# Changing a nanobody against a Colletotrichum heterokaryon incompatibility protein

The target was a heterokaryon incompatibility protein from Colletotrichum, possibly a single domain of it.

Target sequence: MEASYEYTSLPHSRATRLIRLYSDANKDAPLGCELREVSVDEPLPPYVALSYTWNGEEPSVKLKISASAGDDPAVTRILLITPNYAAALNVLRNSELVRQHELWVDAICINQACKDEKGAQVVMMATIYKEAEDVLIWLGSEWAPKT

Starting nanobody, numbered sequentially along the chain: QVQLQESGGGLVQAGGSLRLSCAASGSISSIKAMGWYRQAPGKEREFVAGIYRNGYIKYADSVKGRFTISRDNAKNTVYLQMNSLKPEDTAVYYCAVILLGSEYTFVDNEEAYDYWGQGTQVTVSS

A model of the two together, with the target as the first chain:
């Protein structure tokens, strides 16, 4: 049984979310991740920030979000992402990068349906990129480090 | 090479507390993270808690709120304070380390760990 993933409110303006992208030897397997809240005012797990230039695609590809404590495990939570984002994540999910790092991805880590959260997270983006171990840019068929 | 020595295990009644210690020695400057795992009889070894060099901490859901991991950098020692113990917490508790060069670095991935202690028994009676 599938249902839309519903974000919980971030506890304060210095909080954001990180994902742990799941790997899968079957490259055709559905994409999945764990999504959780962190505060930039506390120690952070190792993470890399991903940058992507939006090109007008509509979200249509399913990303499975792992259940949190207290969730009904019979329900699979789904977030829709664009085909180009799905391609980008599919390239990464079996890389050494995701075996060693969580990821920050604005399309997933920010509740795009909430204007107030979006505004707060835009203000936070400089800090999020600064605290990341690296920033990668999706070039359409490969990722490259930001110079 | 890193050597690990666990201590502090024992027998305790349900609702009680124990504090486990894990002292690390050897090439300790190469440690990225340390974790606690446990294995009950007839079950697979499972993640309990982990702490990274920078102080980031992760807990298994089953122990969150009851167990606290901490570190004394001067002694290269990691502690697991276990409160509100239940019979299902009965297990051998293992300390383990992740090195800077490990292929995996998440504390809740058993495959990430390069060195393991010999374990200490915790028994919680009802």
């Amino acid at each position: 049984m599938e249902a839309s993933y519903e974000y919980t409110s971030l506890p304060h303006s210095r909080a954001t979310r990180l994902i742990r992208l799941y790997s899968d030897a079957n490259k055709d397997a559905p994409l999945g991740c764990e999504l959780r809240e962190v505060s930039v005012d506390e120690p952070l797990p190792p993470y890399v920030a991903l940058s992507y230039t939006w090109n007008g695609e509509e979200p249509s590809v399913k990303l499975k979000i792992s259940a949190s404590a207290g969730d009904d495990p019979a329900v699979t939570r789904i977030l829709l992402i664009t085909p180009n984002y799905a391609a980008a994540l599919n390239v990464l999910r079996n890389s050494e990068l995701v075996r060693q790092h969580e990821l920050w991805v604005d399309a997933i880590c920010i509740n795009q349906a909430c204007k107030d959260e979006k505004g707060a997270q835009v203000v936070m983006m400089a800090t999020i990129y600064k605290e990341a171990e690296d920033v990668l840019i999706w070039l359409g068929s490969e990722w490259a480090p930001k110079t | 090479q890193v050597q690990l020595q666990e201590s502090g295990g024992g027998l305790v009644q349900a609702g009680g507390s124990l504090r486990l210690s894990c002292a690390a020695s050897g090439s300790i400057s190469s440690i990225k993270a340390m974790g606690w795992y446990r294995q009950a009889p007839g079950k697979e070894r499972e993640f309990v808690a982990g702490i990274y060099r920078n102080g980031y901490i992760k807990y298994a859901d089953s122990v969150k709120g009851r167990f606290t991991i901490s570190r004394d950098n001067a002694k290269n020692t990691v502690y697991l304070q276990m409160n509100s113990l239940k019979p299902e917490d009965t297990a051998v508790y293992y300390c383990a380390v992740i090195l800077l060069g490990s292929e995996y670095t998440f504390v809740d991935n058993e495959e990430a760990y390069d060195y393991w202690g010999q374990g200490t028994q915790v028994t919680v009676s009802s």

All structures and binding effects described here were computed, not measured.

## Step 1: Y104F

Tyr104, in the nanobody's CDR3, rested against Arg99 in a target helix. Y104F removed its hydroxyl and left the ring.

The predicted effect was neutral, and the starting sequence remained the working design. Phe104 lay against the same arginine, which suggested that the hydroxyl added little.

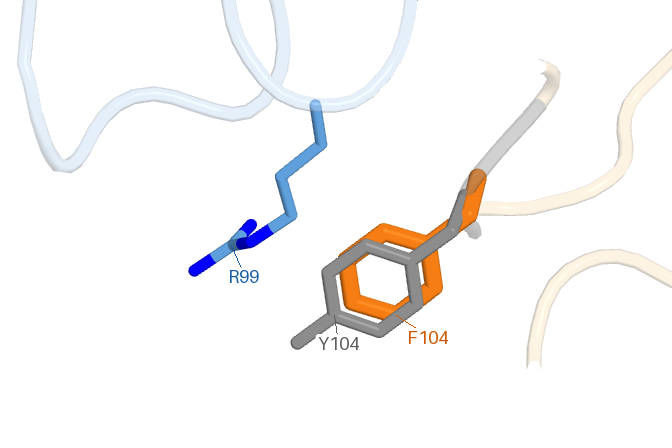
Y104F beside target Arg99, with the old side chain in gray, the new one in orange and target residues in blue. Only one of the repeated predictions is pictured each time, with dashes for its possible hydrogen bonds; the description keeps to bonds found in a majority of the models.

## Step 2: Y52W and G55K

Y52W enlarged the CDR2 ring that leaned on target Pro46. G55K put a long, positive side chain on a nearby glycine that only grazed target Pro43.

The pair ranked worse and was dropped. The variant could not be placed reliably on the target. Either change might have crowded the target's proline-rich loop, but their effects could not be separated.

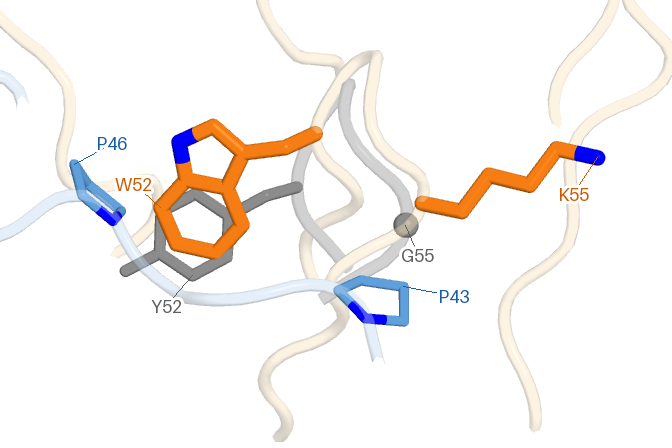
Y52W and G55K with target Pro43 and Pro46.

## Step 3: N54V and T105H

Asn54 in CDR2 hydrogen-bonded to the backbone of target Leu44. Thr105 in CDR3 touched target Gln100 and hydrogen-bonded to its backbone. This step combined N54V with T105H.

The result was a large predicted loss, and neither change was kept. No dependable model of the complex emerged. Valine cannot make a side-chain hydrogen bond, and histidine has a different reach from threonine, so either polar contact might have been disrupted.

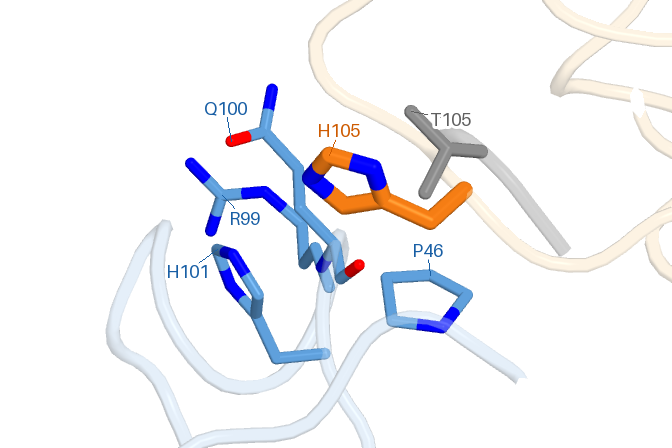
T105H overlaid on the earlier design's pose, with target Pro46, Arg99, Gln100 and His101.

## Step 4: Y52F and Y56V

Y52F took the hydroxyl from the CDR2 ring beside target Pro46. Y56V shrank another CDR2 tyrosine, which hydrogen-bonded to target Arg36 and lay across that residue, Pro43, Leu44 and Pro45.

This variant was far inferior by the score and was discarded. Its position on the target was uncertain. Y56V was the likelier cause, since valine offers neither a broad ring nor a hydroxyl, although Y52F was never tested alone.

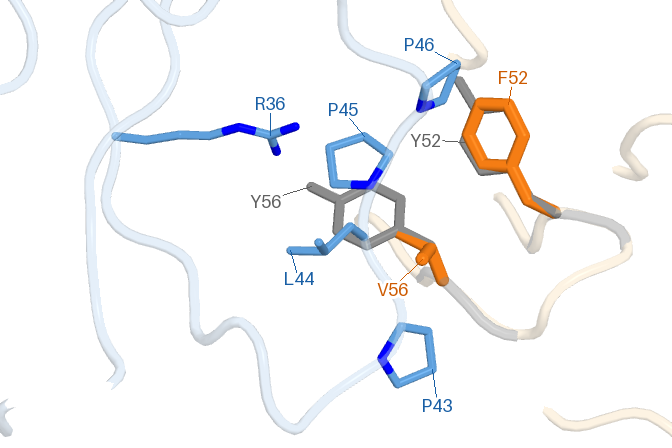
Y56V and Y52F overlaid on the earlier design's pose, with target Arg36, Pro43, Leu44, Pro45 and Pro46.

## Step 5: E103F

Glu103 in CDR3 lay alongside target Arg99 and formed a salt bridge with it. E103F replaced the acid with an aromatic ring.

The modelled interaction got weaker, so Glu103 stayed. The prediction gave no trustworthy arrangement to inspect. The salt bridge was necessarily gone, but a bulky, nonpolar ring may also have been a poor fit beside this polar part of the helix.

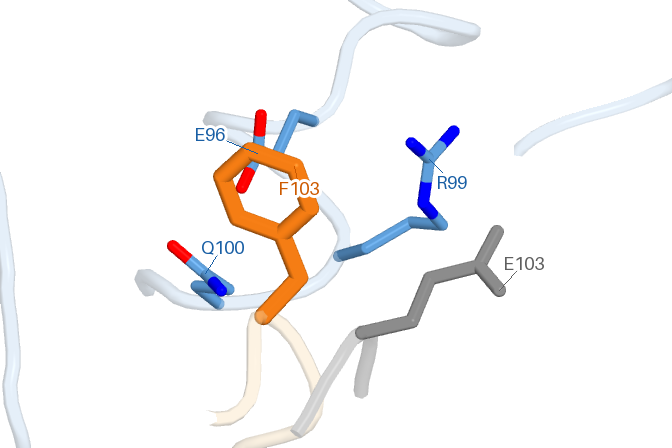
E103F overlaid on the earlier design's pose, with target Glu96, Arg99 and Gln100.

## Step 6: G55R and K58T

G55R added a large, positive side chain to CDR2 at the fringe of target Pro43. K58T shortened the nanobody's Lys58, which formed a salt bridge with target Glu34 while sitting near the like charge of target Arg20.

The predicted effect was strongly negative, and the working design stood. The binding geometry was left unresolved. Threonine could not preserve the salt bridge, and arginine might have strained a loop that relied on glycine's flexibility. Either could have been responsible.

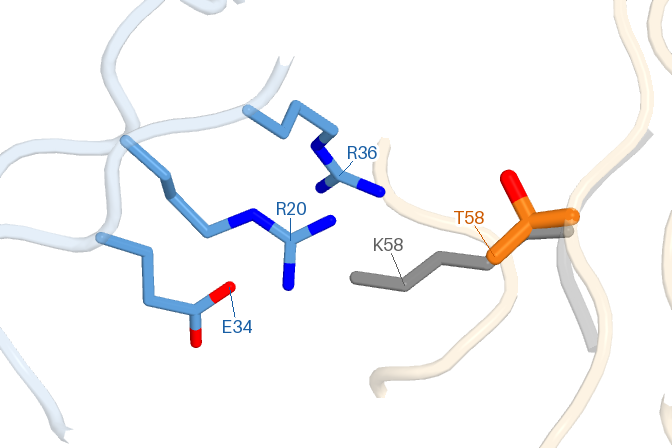
K58T with target Arg20, Glu34 and Arg36.

## Step 7: Y104L

Y104L exchanged the CDR3 ring resting on target Arg99 for a branched, aliphatic side chain.

It ranked worse and was set aside, with no reliable placement of the nanobody. Since phenylalanine had been tolerated, the ring seemed to matter more than hydrophobicity alone. A flat aromatic face can lie against arginine and attract its charge in a way that leucine cannot.

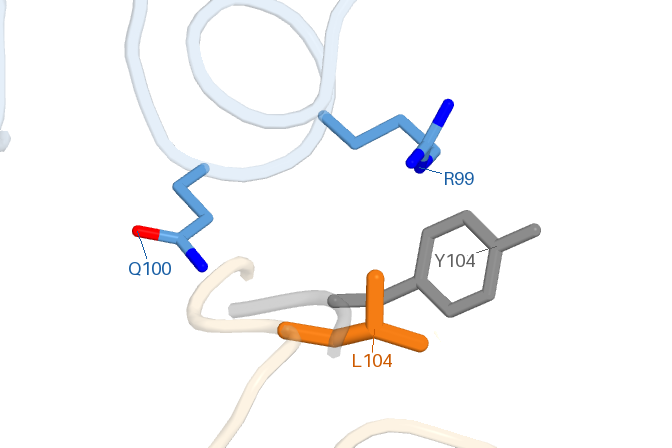
Y104L with target Arg99 and Gln100.

## Step 8: Y56H

Y56H put a smaller, more polar ring in place of the CDR2 tyrosine that hydrogen-bonded to target Arg36 and covered the target loop from Pro43 to Pro45.

A predicted loss followed, and Tyr56 was retained. The model was too uncertain to show new contacts. Histidine probably lacked the reach to serve both the arginine and the loop, which would also fit the earlier result with valine.

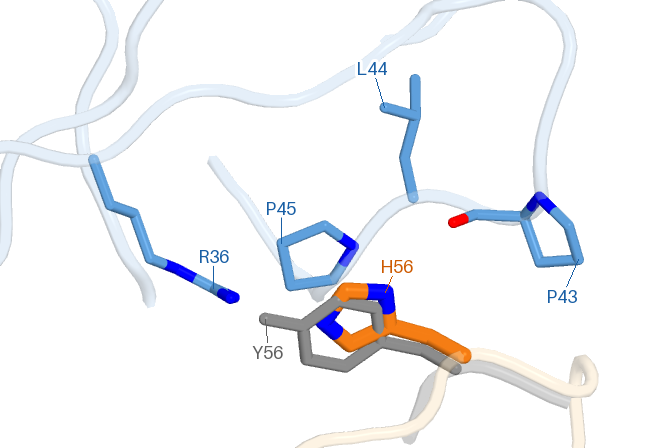
Y56H with target Arg36, Pro43, Leu44 and Pro45.

## Step 9: K58E and D114N

K58E reversed the charge of the CDR2 lysine that paired with target Glu34 near target Arg20. D114N neutralized a CDR3 residue with no consistent target contact.

The variant ranked about level with the working design and was not adopted. Glu58 formed salt bridges with target Arg20 and Arg36, but lost the pairing with Glu34 and sat near the negative charge of target Glu102. Asn114 made no lasting contact either. These target strands carried both charges, so the reversal apparently traded one mix of attraction and repulsion for another.

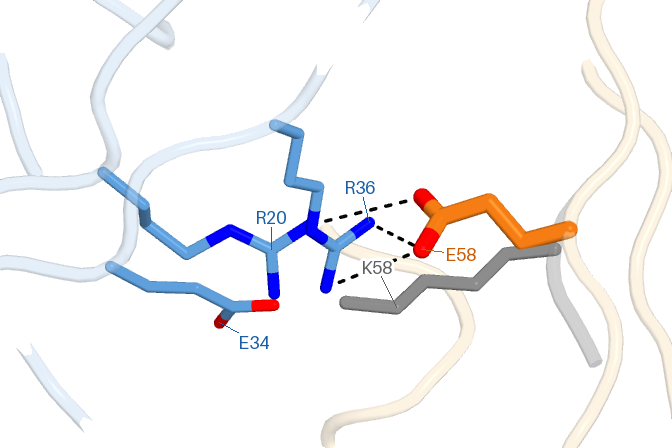
K58E with target Arg20, Glu34 and Arg36.

## Step 10: K58R

K58R kept the positive charge of the CDR2 lysine paired with target Glu34, but spread it over a larger, flat group.

The predicted effect was positive, and this became the working design. Arg58 preserved the salt bridge and also lay against target Arg36, although it was close to the like charges of both Arg36 and Arg20. Arginines can stack despite their charge, and the added contact plausibly outweighed the repulsion.

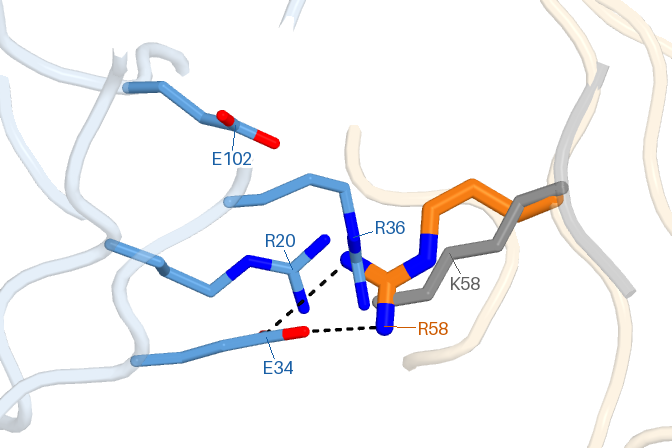
K58R with target Arg20, Glu34, Arg36 and Glu102.

## Step 11: E103T

E103T put a small, uncharged, polar residue in place of the CDR3 glutamate that formed a salt bridge with target Arg99.

The modelled interaction was essentially unchanged, and the working design kept Glu103. Thr103 only brushed target Arg99 and Gln100. Elsewhere, the nanobody's Arg58 gained a salt bridge with target Glu102, while its Lys64 came near the like charge of target Arg36. The original salt bridge was therefore dispensable or compensated for, so its loss may not fully explain the earlier result with phenylalanine.

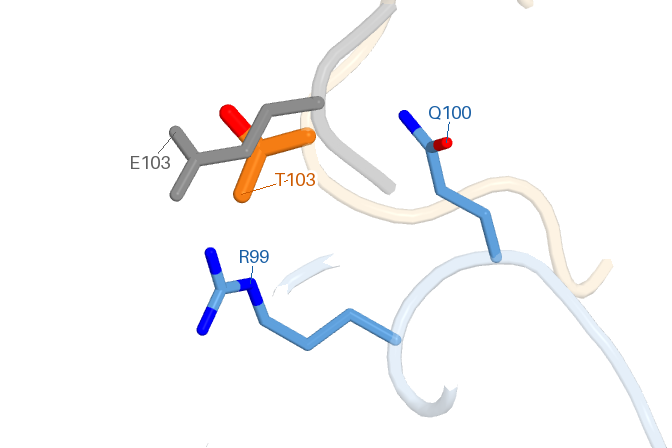
E103T with target Arg99 and Gln100.

## Step 12: T105W

In the working design, Thr105 of CDR3 touched target Gln100, hydrogen-bonded to its backbone, and shared a backbone-to-backbone hydrogen bond with target Arg99. T105W introduced a much larger aromatic side chain.

This gave a large predicted gain and was carried forward. Trp105 lost the hydrogen bond to Gln100 but kept the one to Arg99, and its rings lay against target Pro46, Gln100 and His101. The nanobody's Lys32 also gained contact with Pro46 and a salt bridge with target Glu133. The indole probably filled space between the target's helix and its proline-rich loop that threonine had left open.

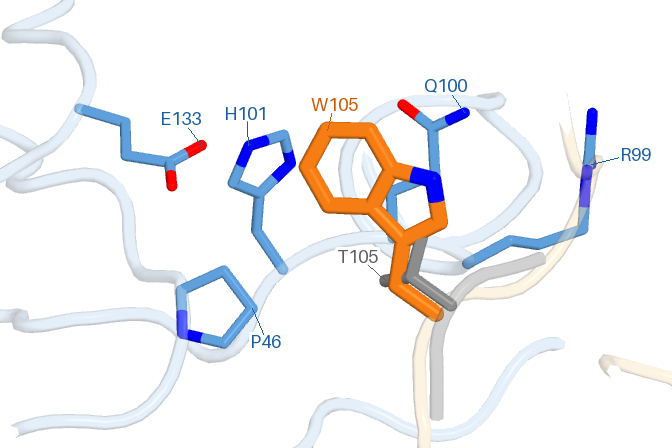
T105W with target Pro46, Arg99, Gln100, His101 and Glu133.

## Step 13: R53D and Y104W

R53D reversed the charge of a CDR2 residue that had no persistent target contact. Y104W enlarged the CDR3 ring on target Arg99.

Together they were superior by the score, and both entered the working design. Trp104 still rested on Arg99, and Asp53 remained without a regular partner. The nanobody's Phe106 gained contact with target Val98, while its Lys32 lost contact with target Pro46. A broader ring would fit the aromatic preference seen at position 104, but an indirect effect of R53D could not be excluded.

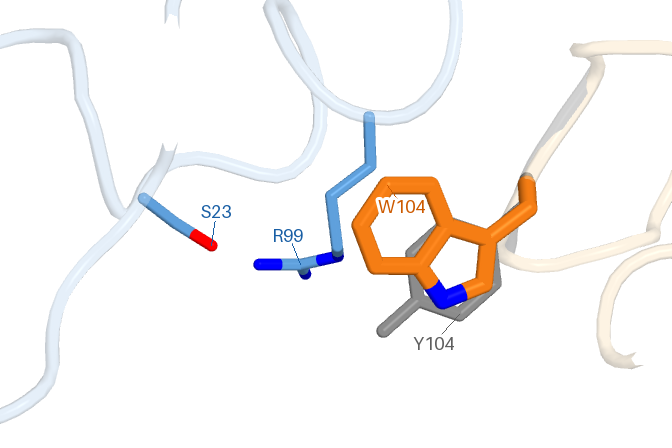
Y104W with target Ser23 and Arg99.

## Step 14: W105G

W105G removed the CDR3 side chain that spanned target Pro46, Gln100 and His101.

The modelled interaction got much weaker, and Trp105 stayed. Gly105 kept the backbone hydrogen bond with target Arg99 but none of the ring contacts. The nanobody's Glu103 gained a backbone hydrogen bond to target Gln100, and its Phe106 shifted contact from target Val98 to Glu102. These adjustments evidently did not compensate, which supported the indole's contacts as the source of the earlier gain.

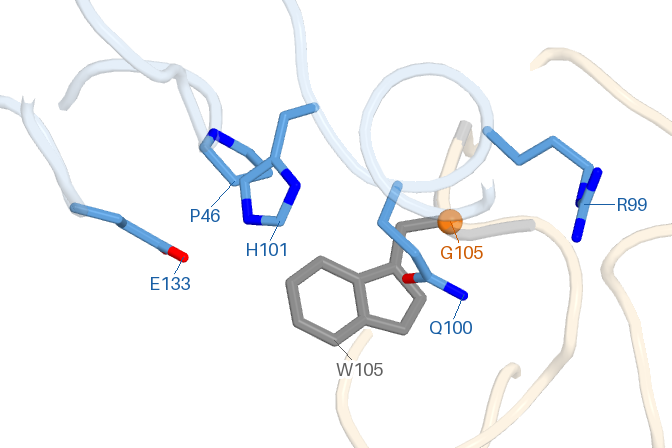
W105G with target Pro46, Arg99, Gln100, His101 and Glu133.

## Step 15: R58N and F106V

R58N shortened and neutralized the CDR2 arginine that paired with target Glu34 and lay on target Arg36. F106V shrank the CDR3 ring nestled among target Arg20, Val98, Arg99, Gln100 and His101.

The combination ranked far worse and was not kept. No convincing complex was predicted. Asparagine could not form the salt bridge, and valine probably could not fill the ring's space, but the share of each was unknown.

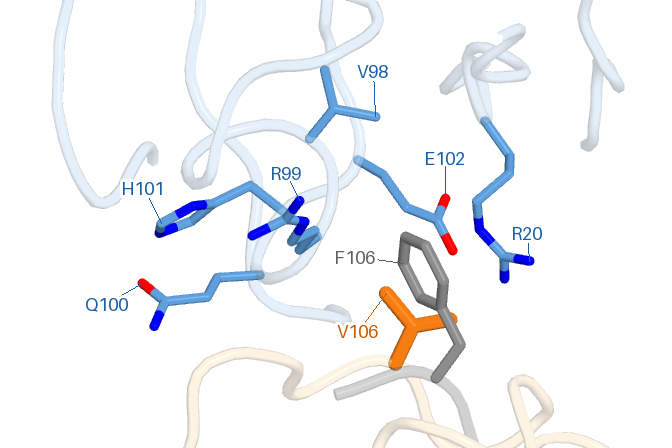
F106V with target Arg20, Val98, Arg99, Gln100, His101 and Glu102.

## Step 16: Y52P

Y52P replaced the CDR2 tyrosine leaning on target Pro46 with proline.

The predicted loss was large, leaving the working design as it was. The nanobody's placement was again doubtful. Proline removed the aromatic face and would restrict the backbone, possibly displacing neighboring Asn54 and Tyr56 as well.

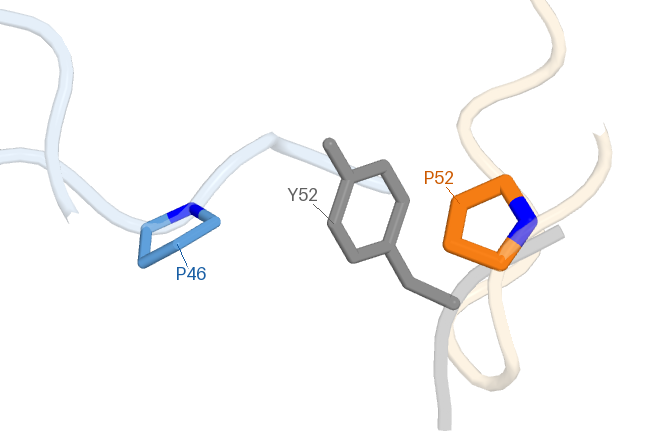
Y52P with target Pro46.

## The resulting design

The best design came from step 13 and carried R53D, K58R, Y104W and T105W. It ranked far better than the start, and its interface was predicted with confidence.

Final sequence: QVQLQESGGGLVQAGGSLRLSCAASGSISSIKAMGWYRQAPGKEREFVAGIYDNGYIRYADSVKGRFTISRDNAKNTVYLQMNSLKPEDTAVYYCAVILLGSEWWFVDNEEAYDYWGQGTQVTVSS

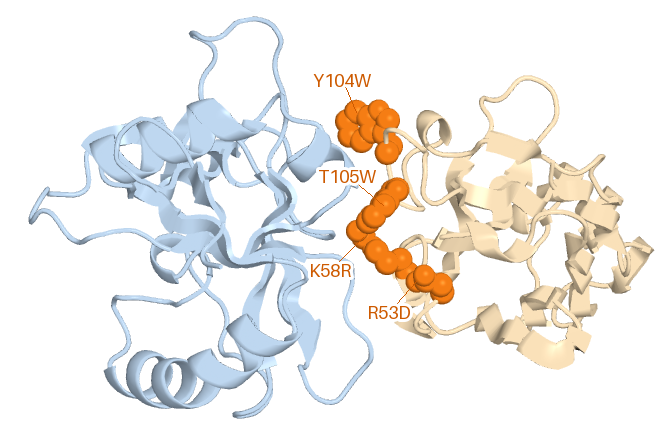
The whole final complex, with the target in pale blue, the nanobody in pale orange and side chains that differ from the start as orange spheres.

## What this target wanted from a binder

The predictions favored an aromatic CDR3 around the target's Val98 to His101 stretch. The clearest preference was for tryptophan at nanobody position 105, reaching across to target Pro46. Position 104 suited an aromatic ring on target Arg99, while Phe106 made broad contact extending to target Arg20. Position 103 accepted glutamate or threonine. The nanobody's Ser102 hydrogen-bonded through its backbone to target Gln100, and its Asp108 paired with target Arg20, though neither was varied.

In CDR2, the models favored keeping Tyr52 on target Pro46, Asn54 at the backbone of target Leu44, and Tyr56 between target Arg36 and the proline-rich loop. Arginine did best at position 58, pairing with target Glu34 and lying against Arg36. The evidence for Asp53, Asn54 and Phe106 was less direct, because those positions changed only in pairs.

Taken singly, the changes the predictions argued against were proline at nanobody position 52, histidine at 56, phenylalanine at 103, leucine at 104 and glycine at 105. Long, positive side chains at 55 and short, neutral ones at 58 also looked risky, though they were seen only alongside other changes.